Q: The target is the DNA base-flipping protein YbaZ from Ventosimonas gracilis: MLRDKPLSESQLNERHLRLYAALAQIPPGCVMSYGELAQQAGLGRAARWVGRVLAQLPDDSRLPWHRILRADGRLGLPADSPSARKQCERLRSEGVLVENGRVKGFKQDAP

The starting binder is a nanobody, numbered sequentially along its chain: QVQLVESGGGLVQAGGSLRLSCAASGITLRLADVAWYRQDPGKQRALVARIRRDGSTYYDDSVKGRFTISRDNAKNTVHLQMNSLKPEDTAVYYCNAFTFKHFDMYWGQGTQVTVSS

Predicted starting complex, target first:
């Protein structure tokens, strides 16, 4: 689904800024789920809202949206989309193994 | 290159005051939402105070009435005036800036605040 437009300045509130701050702290080579990001941002159970907000980021944002996955380790974007290809390329450049739209070892190898 | 540099931390007795400063280069803080976060060992950074581009402010309940965030656009700085300090205010304090044009977020390296009893 195409987004109609990015968020305007007047639409940004404390929830957005907390989410962006948590997102900005994820280092290269690390990934987490939409739900985990919501929890780290202090937003509780808000995975769907997180997904919507990340989809509204400007194309040239340097926020590491590519490090956010579905809980099962799948990329959350349509497999044939330009955004999914970009996400995969960025993850691979950071040393993350991505096969068939899924990050290998996500939560499967957690201690 | 964007850089945020915190200063003004140090050791102070309980009940004392400190003034933290965040100086920016590479971005104009007038166009940014700027916040102070604190970090305790082993914990995530927690929001302390924010000043929005429109001048509106937010404070965590634990610091309301004791801390004041302010912006000096001419000097491209943001300050946190910390009054009536308590030992539980001891932490590393980080400056954080969000720029709307590209939705970019920046962090400083932090400044230590230590409040002794």
């Amino acid at each position: 689904m195409l987004r109609d437009k990015p968020l305007s300045e007047s639409q940004l509130n404390e929830r957005h800024l907390r989410l962006y701050a948590a997102l900005a702290q994820i280092p290269p080579g690390c990934v987490m789920s939409y739900g985990e990001l919501a929890q780290q941002a202090g937003l509780g159970r808000a995975a769907r809202w997180v997904g919507r907000v990340l989809a509204q980021l400007p194309d040239d944002s340097r926020l590491p949206w590519h490090r956010i996955l579905r809980a099962d380790g799948r990329l959350g974007l349509p497999a044939d989309s330009p955004s999914a290809r970009k996400q995969c390329e960025r993850l691979r450049s950071e040393g993350v193994l991505v096969e068939n739209g899924r990050v290998k070892g996500f939560k499967q190898d957690a201690p | 290159q964007v850089q945020l540099v915190e200063s003004g931390g140090g050791l102070v007795q309980a009940g004392g005051s400190l003034r933290l400063s965040c100086a920016a280069s590479g971005i104009t803080l007038r166009l940014a939402d700027v916040a102070w976060y604190r970090q305790d060992p082993g914990k995530q950074r927690a929001l302390v105070a924010r000043i929005r581009r429109d001048g509106s402010t937010y404070y965590d309940d634990s610091v309301k009435g004791r801390f004041t965030i302010s912006r000096d656009n001419a000097k491209n700085t943001v300050h946190l005036q910390m009054n009536s300090l308590k030992p539980e205010d001891t932490a590393v304090y980080y400056c954080n800036a969000f720029t709307f044009k590209h939705f970019d977020m920046y962090w400083g390296q932090g400044t230590q605040v230590t409040v002794s009893s």

Where do they meet?

A: The site spans the target's helical residues from E9 to Q25, plus Q40 and loop residues around L7–N13 and L57–L63. The nanobody faces it with its CDR loops and part of its framework. All structures and outcomes here are computed predictions, plausible but untested by experiment.

Q: The first candidate has binder substitutions R52→F in CDR2 and F100→K in CDR3. Does it gain or lose affinity?

A: It is predicted to lose a great deal. R52 hydrogen-bonds to the backbone of target L12 and rests on L17, while F100 covers target S8, E9 and L12. The candidate has no reliable modelled pose, so neither substitution can be singled out.

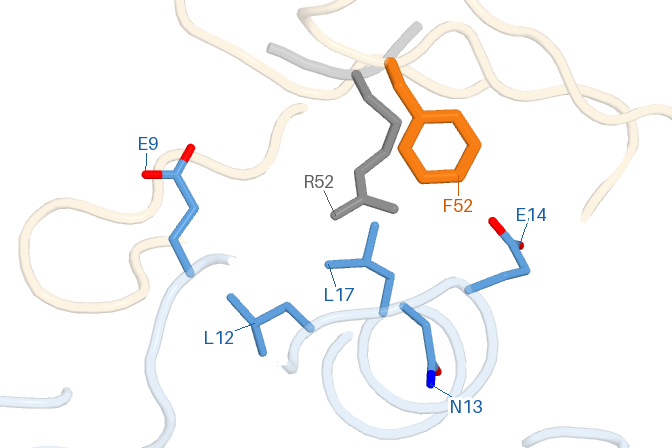
R52→F near target L12, E14 and L17, with the old side chain gray, the new one orange and target residues blue. Only one of the repeated predictions is pictured each time, with dashes for its possible hydrogen bonds; the text goes by what most predictions agree on, which may be fewer bonds.

Q: Do D104→E and Y106→W, both in CDR3, favour binding or disfavour it?

A: Neither, the model suggests. E104 keeps the salt bridge to target R62 but loses the hydrogen bond to its backbone, and W106 gives up tyrosine's bond to R62. New backbone bonds from binder H102 and F103 may compensate.

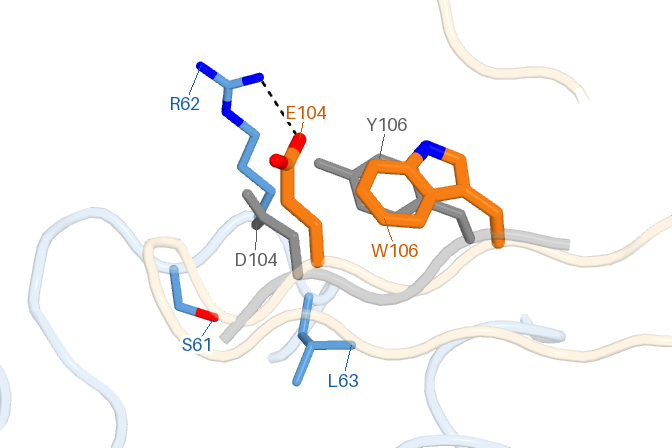
D104→E and Y106→W beside target S61, R62 and L63.

Q: Are R50→K in CDR2 and F103→M in CDR3 bad news for binding?

A: Yes, predicted binding suffers. K50 still pairs with target E14 but no longer lies against L17. M103 keeps target L7, L12 and P58 while losing Y20 and L57. Binder D33 and R52 also leave L17, so thinner hydrophobic packing may be the cost.

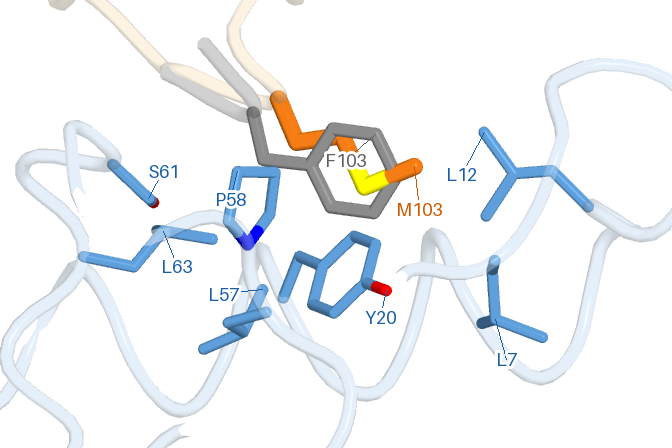
F103→M among target L7, L12, Y20, L57 and P58.

Q: Does binding rise after R53→I in CDR2 and M105→H in CDR3?

A: No, it falls steeply in the prediction, and no dependable pose emerges. Isoleucine cannot reproduce R53's salt bridge to target E9. Polar histidine may also suit target Y20, A21 and A24 less well than flexible, oily methionine.

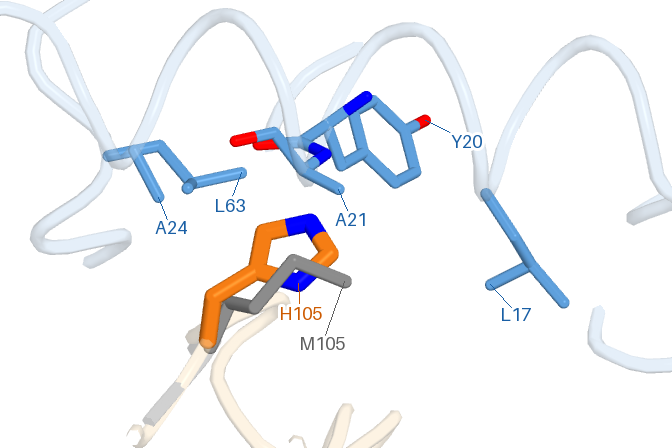
M105→H, laid onto the earlier design's pose, near target Y20, A21 and A24.

Q: Is D104→Y with Y106→L an upgrade over the best design so far?

A: It is a sideways move in the model. Y104 lies against target R62 in place of aspartate's salt bridge and hydrogen bond, and L106 makes no lasting contact. Those polar links to R62 appear dispensable.

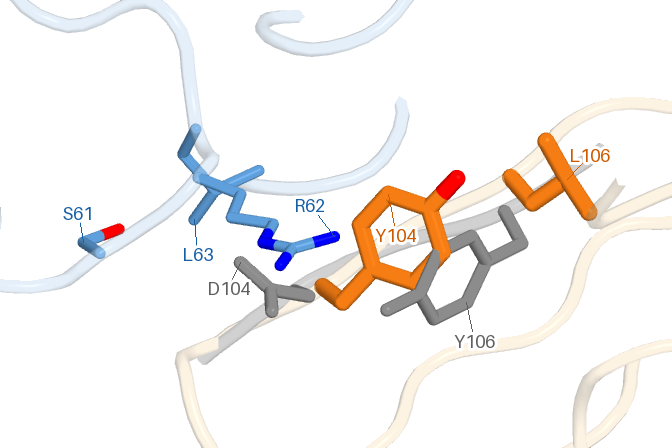
D104→Y and Y106→L beside target S61, R62 and L63.

Q: Consider R53→Y and F100→Y. Do they raise, lower or preserve binding?

A: They are expected to preserve it. Y53 only grazes target E9, giving up the salt bridge, while Y100 keeps a ring against target E9 and L12 but leaves S8. The charge at binder position 53 does not seem essential.

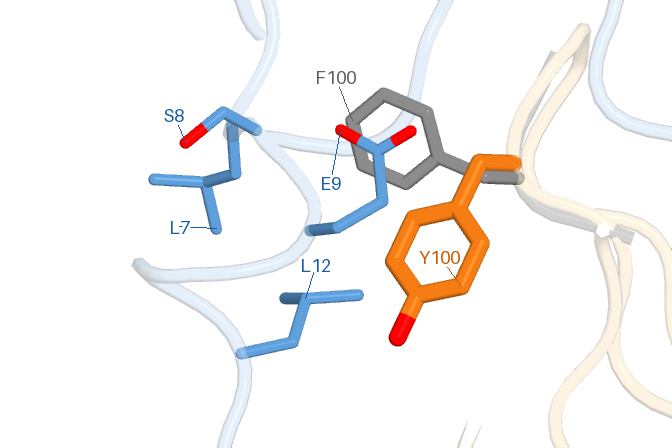
F100→Y near target L7, S8, E9 and L12.

Q: Does the candidate with R52→P and F100→L gain or lose affinity?

A: It loses predicted affinity. P52 makes neither of arginine's contacts with target L12 and L17, and proline may constrain CDR2. L100 holds target E9 and L12 but not S8, and binder W107 slips off target Q25.

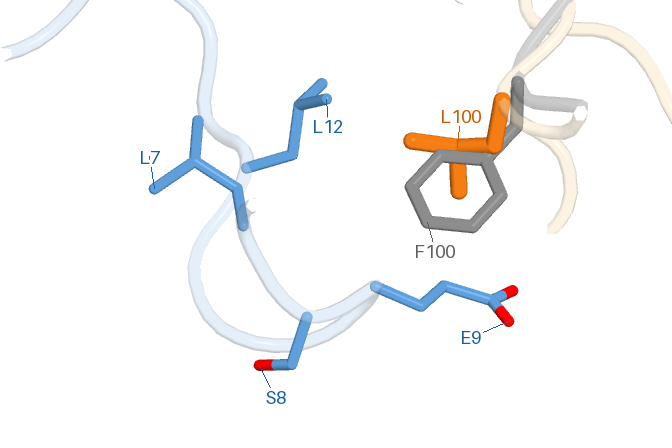
F100→L near target L7, S8, E9 and L12.

Q: Do R50→I and Y58→V, both in CDR2, favour binding?

A: They leave modelled binding about level. I50 keeps target L17 but loses the E14 salt bridge. V58 trades a hydrogen bond with target R18 for contact with E14, and binder L47 settles against R18. New packing plausibly offsets the lost polar bonds.

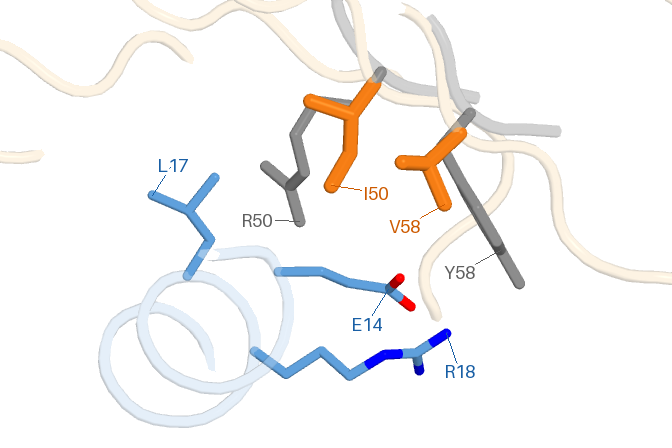
R50→I and Y58→V beside target E14, L17 and R18.

Q: Is R52→Q with F98→L, in CDR3, bad news?

A: Yes, predicted binding suffers badly. F98's ring sits against target L12, L17 and Y20, whereas the smaller leucine only brushes L12 and L17. Q52 has no stable contact, and binder Y58 loses target R18. An underfilled hydrophobic patch could explain it, though both substitutions may contribute.

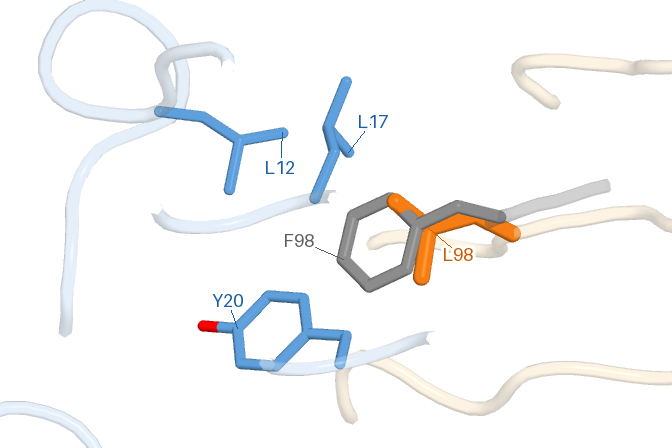
F98→L facing target L12, L17 and Y20.

Q: Does binding rise after R52→L and F103→I?

A: No, it stays roughly flat in the prediction. L52 loses the bond to target L12 and scarcely reaches L17. I103 gives up target L7 and L12 but retains Y20, L57, P58 and the backbone bond to S61. Neither original side chain appears indispensable.

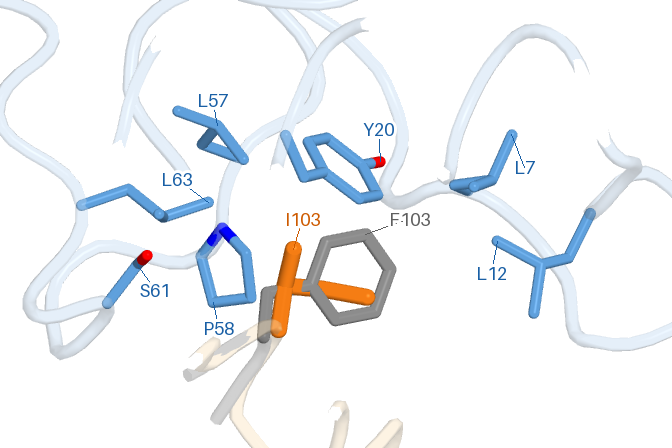
F103→I among target L7, L12, Y20, L57 and P58.

Q: Is Y58→V with F103→V an upgrade?

A: Yes, a predicted upgrade, and it becomes the best design so far. V58 again trades target R18 for E14. V103 keeps target Y20, L57 and P58, dropping L7, L12 and the S61 bond. Binder R52 switches from target L12 and L17 to a salt bridge with E14. Smaller side chains may let the loops settle better, but neither is tested alone.

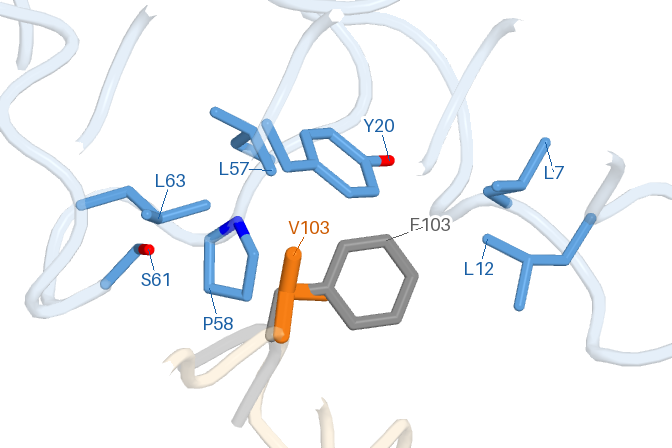
F103→V among target L7, L12, Y20, L57 and P58.

Q: Building on that, do F98→Y and H102→F in CDR3 raise, lower or preserve binding?

A: They lower it sharply in the model. Y98 touches the same target L12, L17 and Y20, and F102, like the histidine, only skims target S61, now also R62. Binder R52 loses its salt bridge to target E14. The contacts hardly explain so large a drop, though burying tyrosine's hydroxyl could be costly.

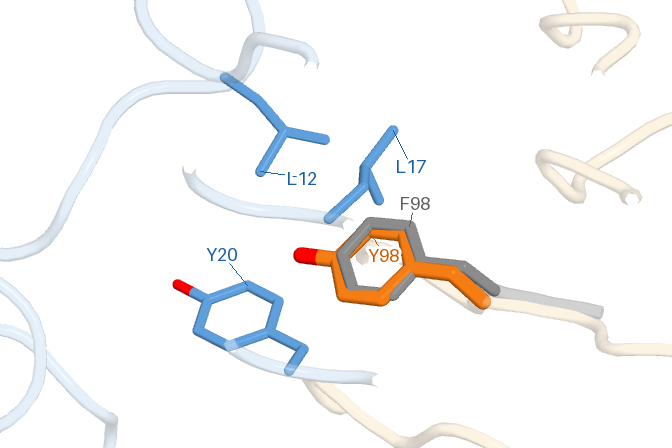
F98→Y facing target L12, L17 and Y20.

Q: Does affinity gain or lose with R50→S and V58→E?

A: The prediction is a loss. Serine gives up the salt bridge to target E14 and the packing on L17. E58 also loses contact with target E14, perhaps because the like charges repel.

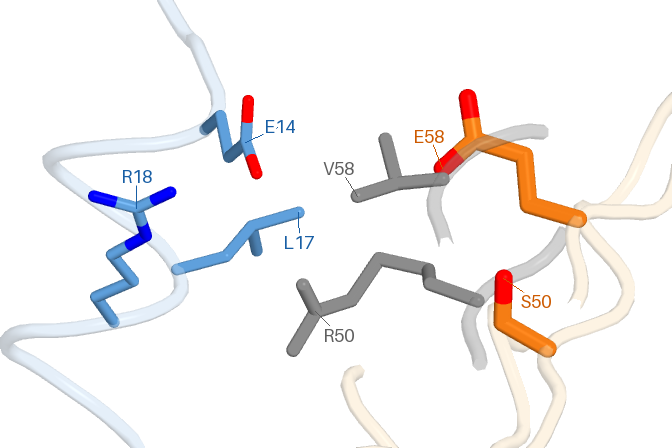
R50→S and V58→E near target E14, L17 and R18.

Q: Do R50→I and R53→N favour binding or disfavour it?

A: They disfavour it, by the prediction. I50 keeps target L17, but both it and binder R52 lack a salt bridge to E14. N53 replaces the salt bridge to target E9 with a hydrogen bond. Earlier candidates tolerate losing either R50 or R53, so shedding both charges near these glutamates may be too much.

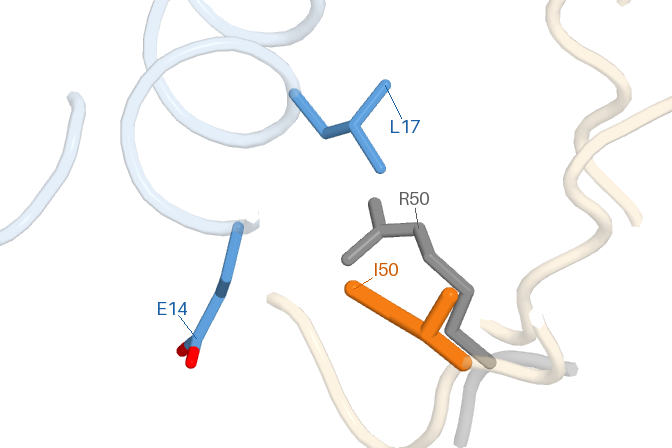
R50→I beside target E14 and L17.

Q: Are F100→R and M105→F bad news?

A: Yes, computed binding weakens. R100 leaves target S8 but bonds to the backbone of E9 and L12, and F105 adds target A24 to methionine's Y20 and A21. Meanwhile binder R53 and V58 lose packing on target E9 and E14. The local gains may come at the expense of CDR2's fit.

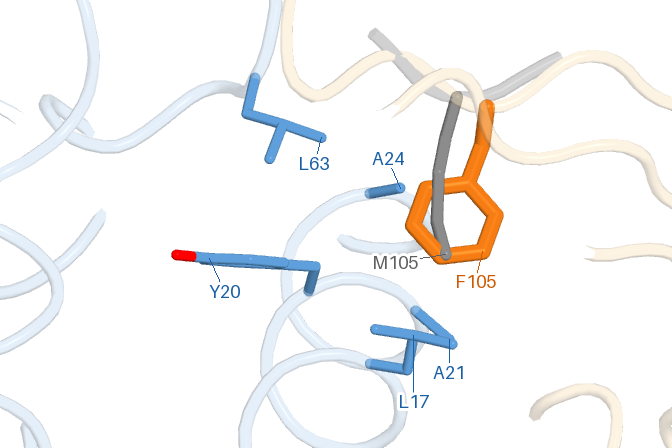
F105, from M105→F, against target Y20, A21 and A24.

Q: Does binding rise after L29→F in CDR1 and D104→Y?

A: Yes, predicted binding rises, making this the best design so far. Y104 lies against target R62 and L63, where aspartate by now only grazes R62. Binder Q44 leaves target Q40 and bonds to A22's backbone. Neither residue at position 29 steadily touches the target, so any effect there is probably indirect. D104→Y was part of a neutral pair earlier, which leaves the credit uncertain.

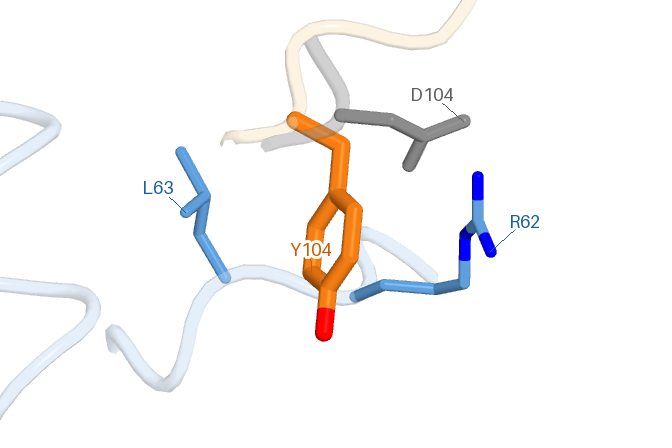
D104→Y beside target R62 and L63.

Q: Is V103→S with Y104→D an upgrade on that design?

A: Yes, the model favours it, and both substitutions are kept. S103 gives up target Y20 and L57, touches P58 and restores the backbone bond to S61. D104 leaves target L63 and bonds to R62's backbone. Binder H102 regains target D60, and R52 returns from target E14 to L12 and L17. A small residue at 103 may help CDR3 lie closer along the target loop.

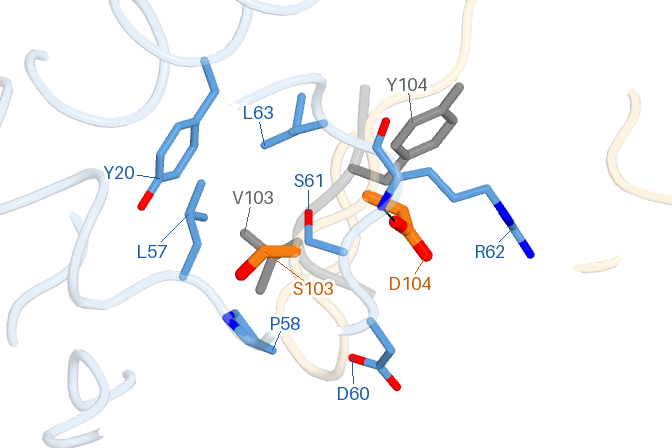
V103→S and Y104→D near target P58, D60, S61 and R62.

Q: Which design is best overall?

A: That last one, with L29→F, Y58→V and F103→S relative to the start. It has a confidently modelled interface and is predicted to bind far better than the starting nanobody. Its sequence is: QVQLVESGGGLVQAGGSLRLSCAASGITFRLADVAWYRQDPGKQRALVARIRRDGSTVYDDSVKGRFTISRDNAKNTVHLQMNSLKPEDTAVYYCNAFTFKHSDMYWGQGTQVTVSS

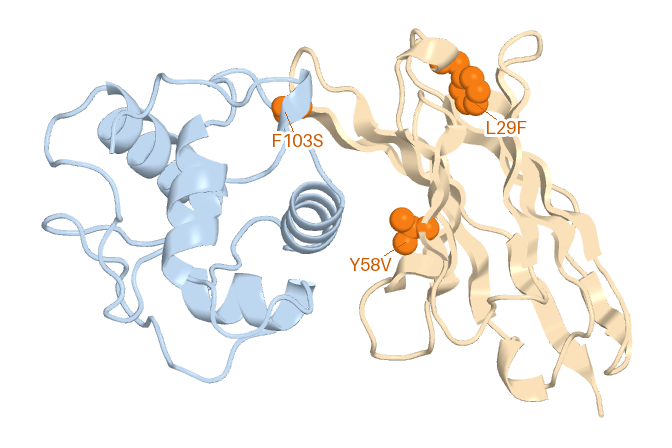
The final complex, with the target pale blue, the binder pale orange and side chains that differ from the start as orange spheres.

Q: What does this target want from a binder?

A: The predictions favour hydrophobic cover for the target's L12, L17, Y20, A21 and A24, supplied by binder F98 and M105 and flanked by Y37 and W107. They favour an aromatic ring at binder position 100 near target E9, and arginines at 50, 52 and 53 along the target's E9–L17 stretch, although each arginine can be replaced in some setting. Compact residues do well at binder positions 58 and 103, with H102, S103 and D104 hydrogen-bonding along target D60–R62. Binder positions 104 and 106 are fairly tolerant.

The predictions argue against replacing F98 or M105, putting a positive charge at 100 or proline at 52, placing an acid near target E14, or removing R50 and R53 together. Every candidate carries paired substitutions, so these preferences are inferences rather than isolated effects.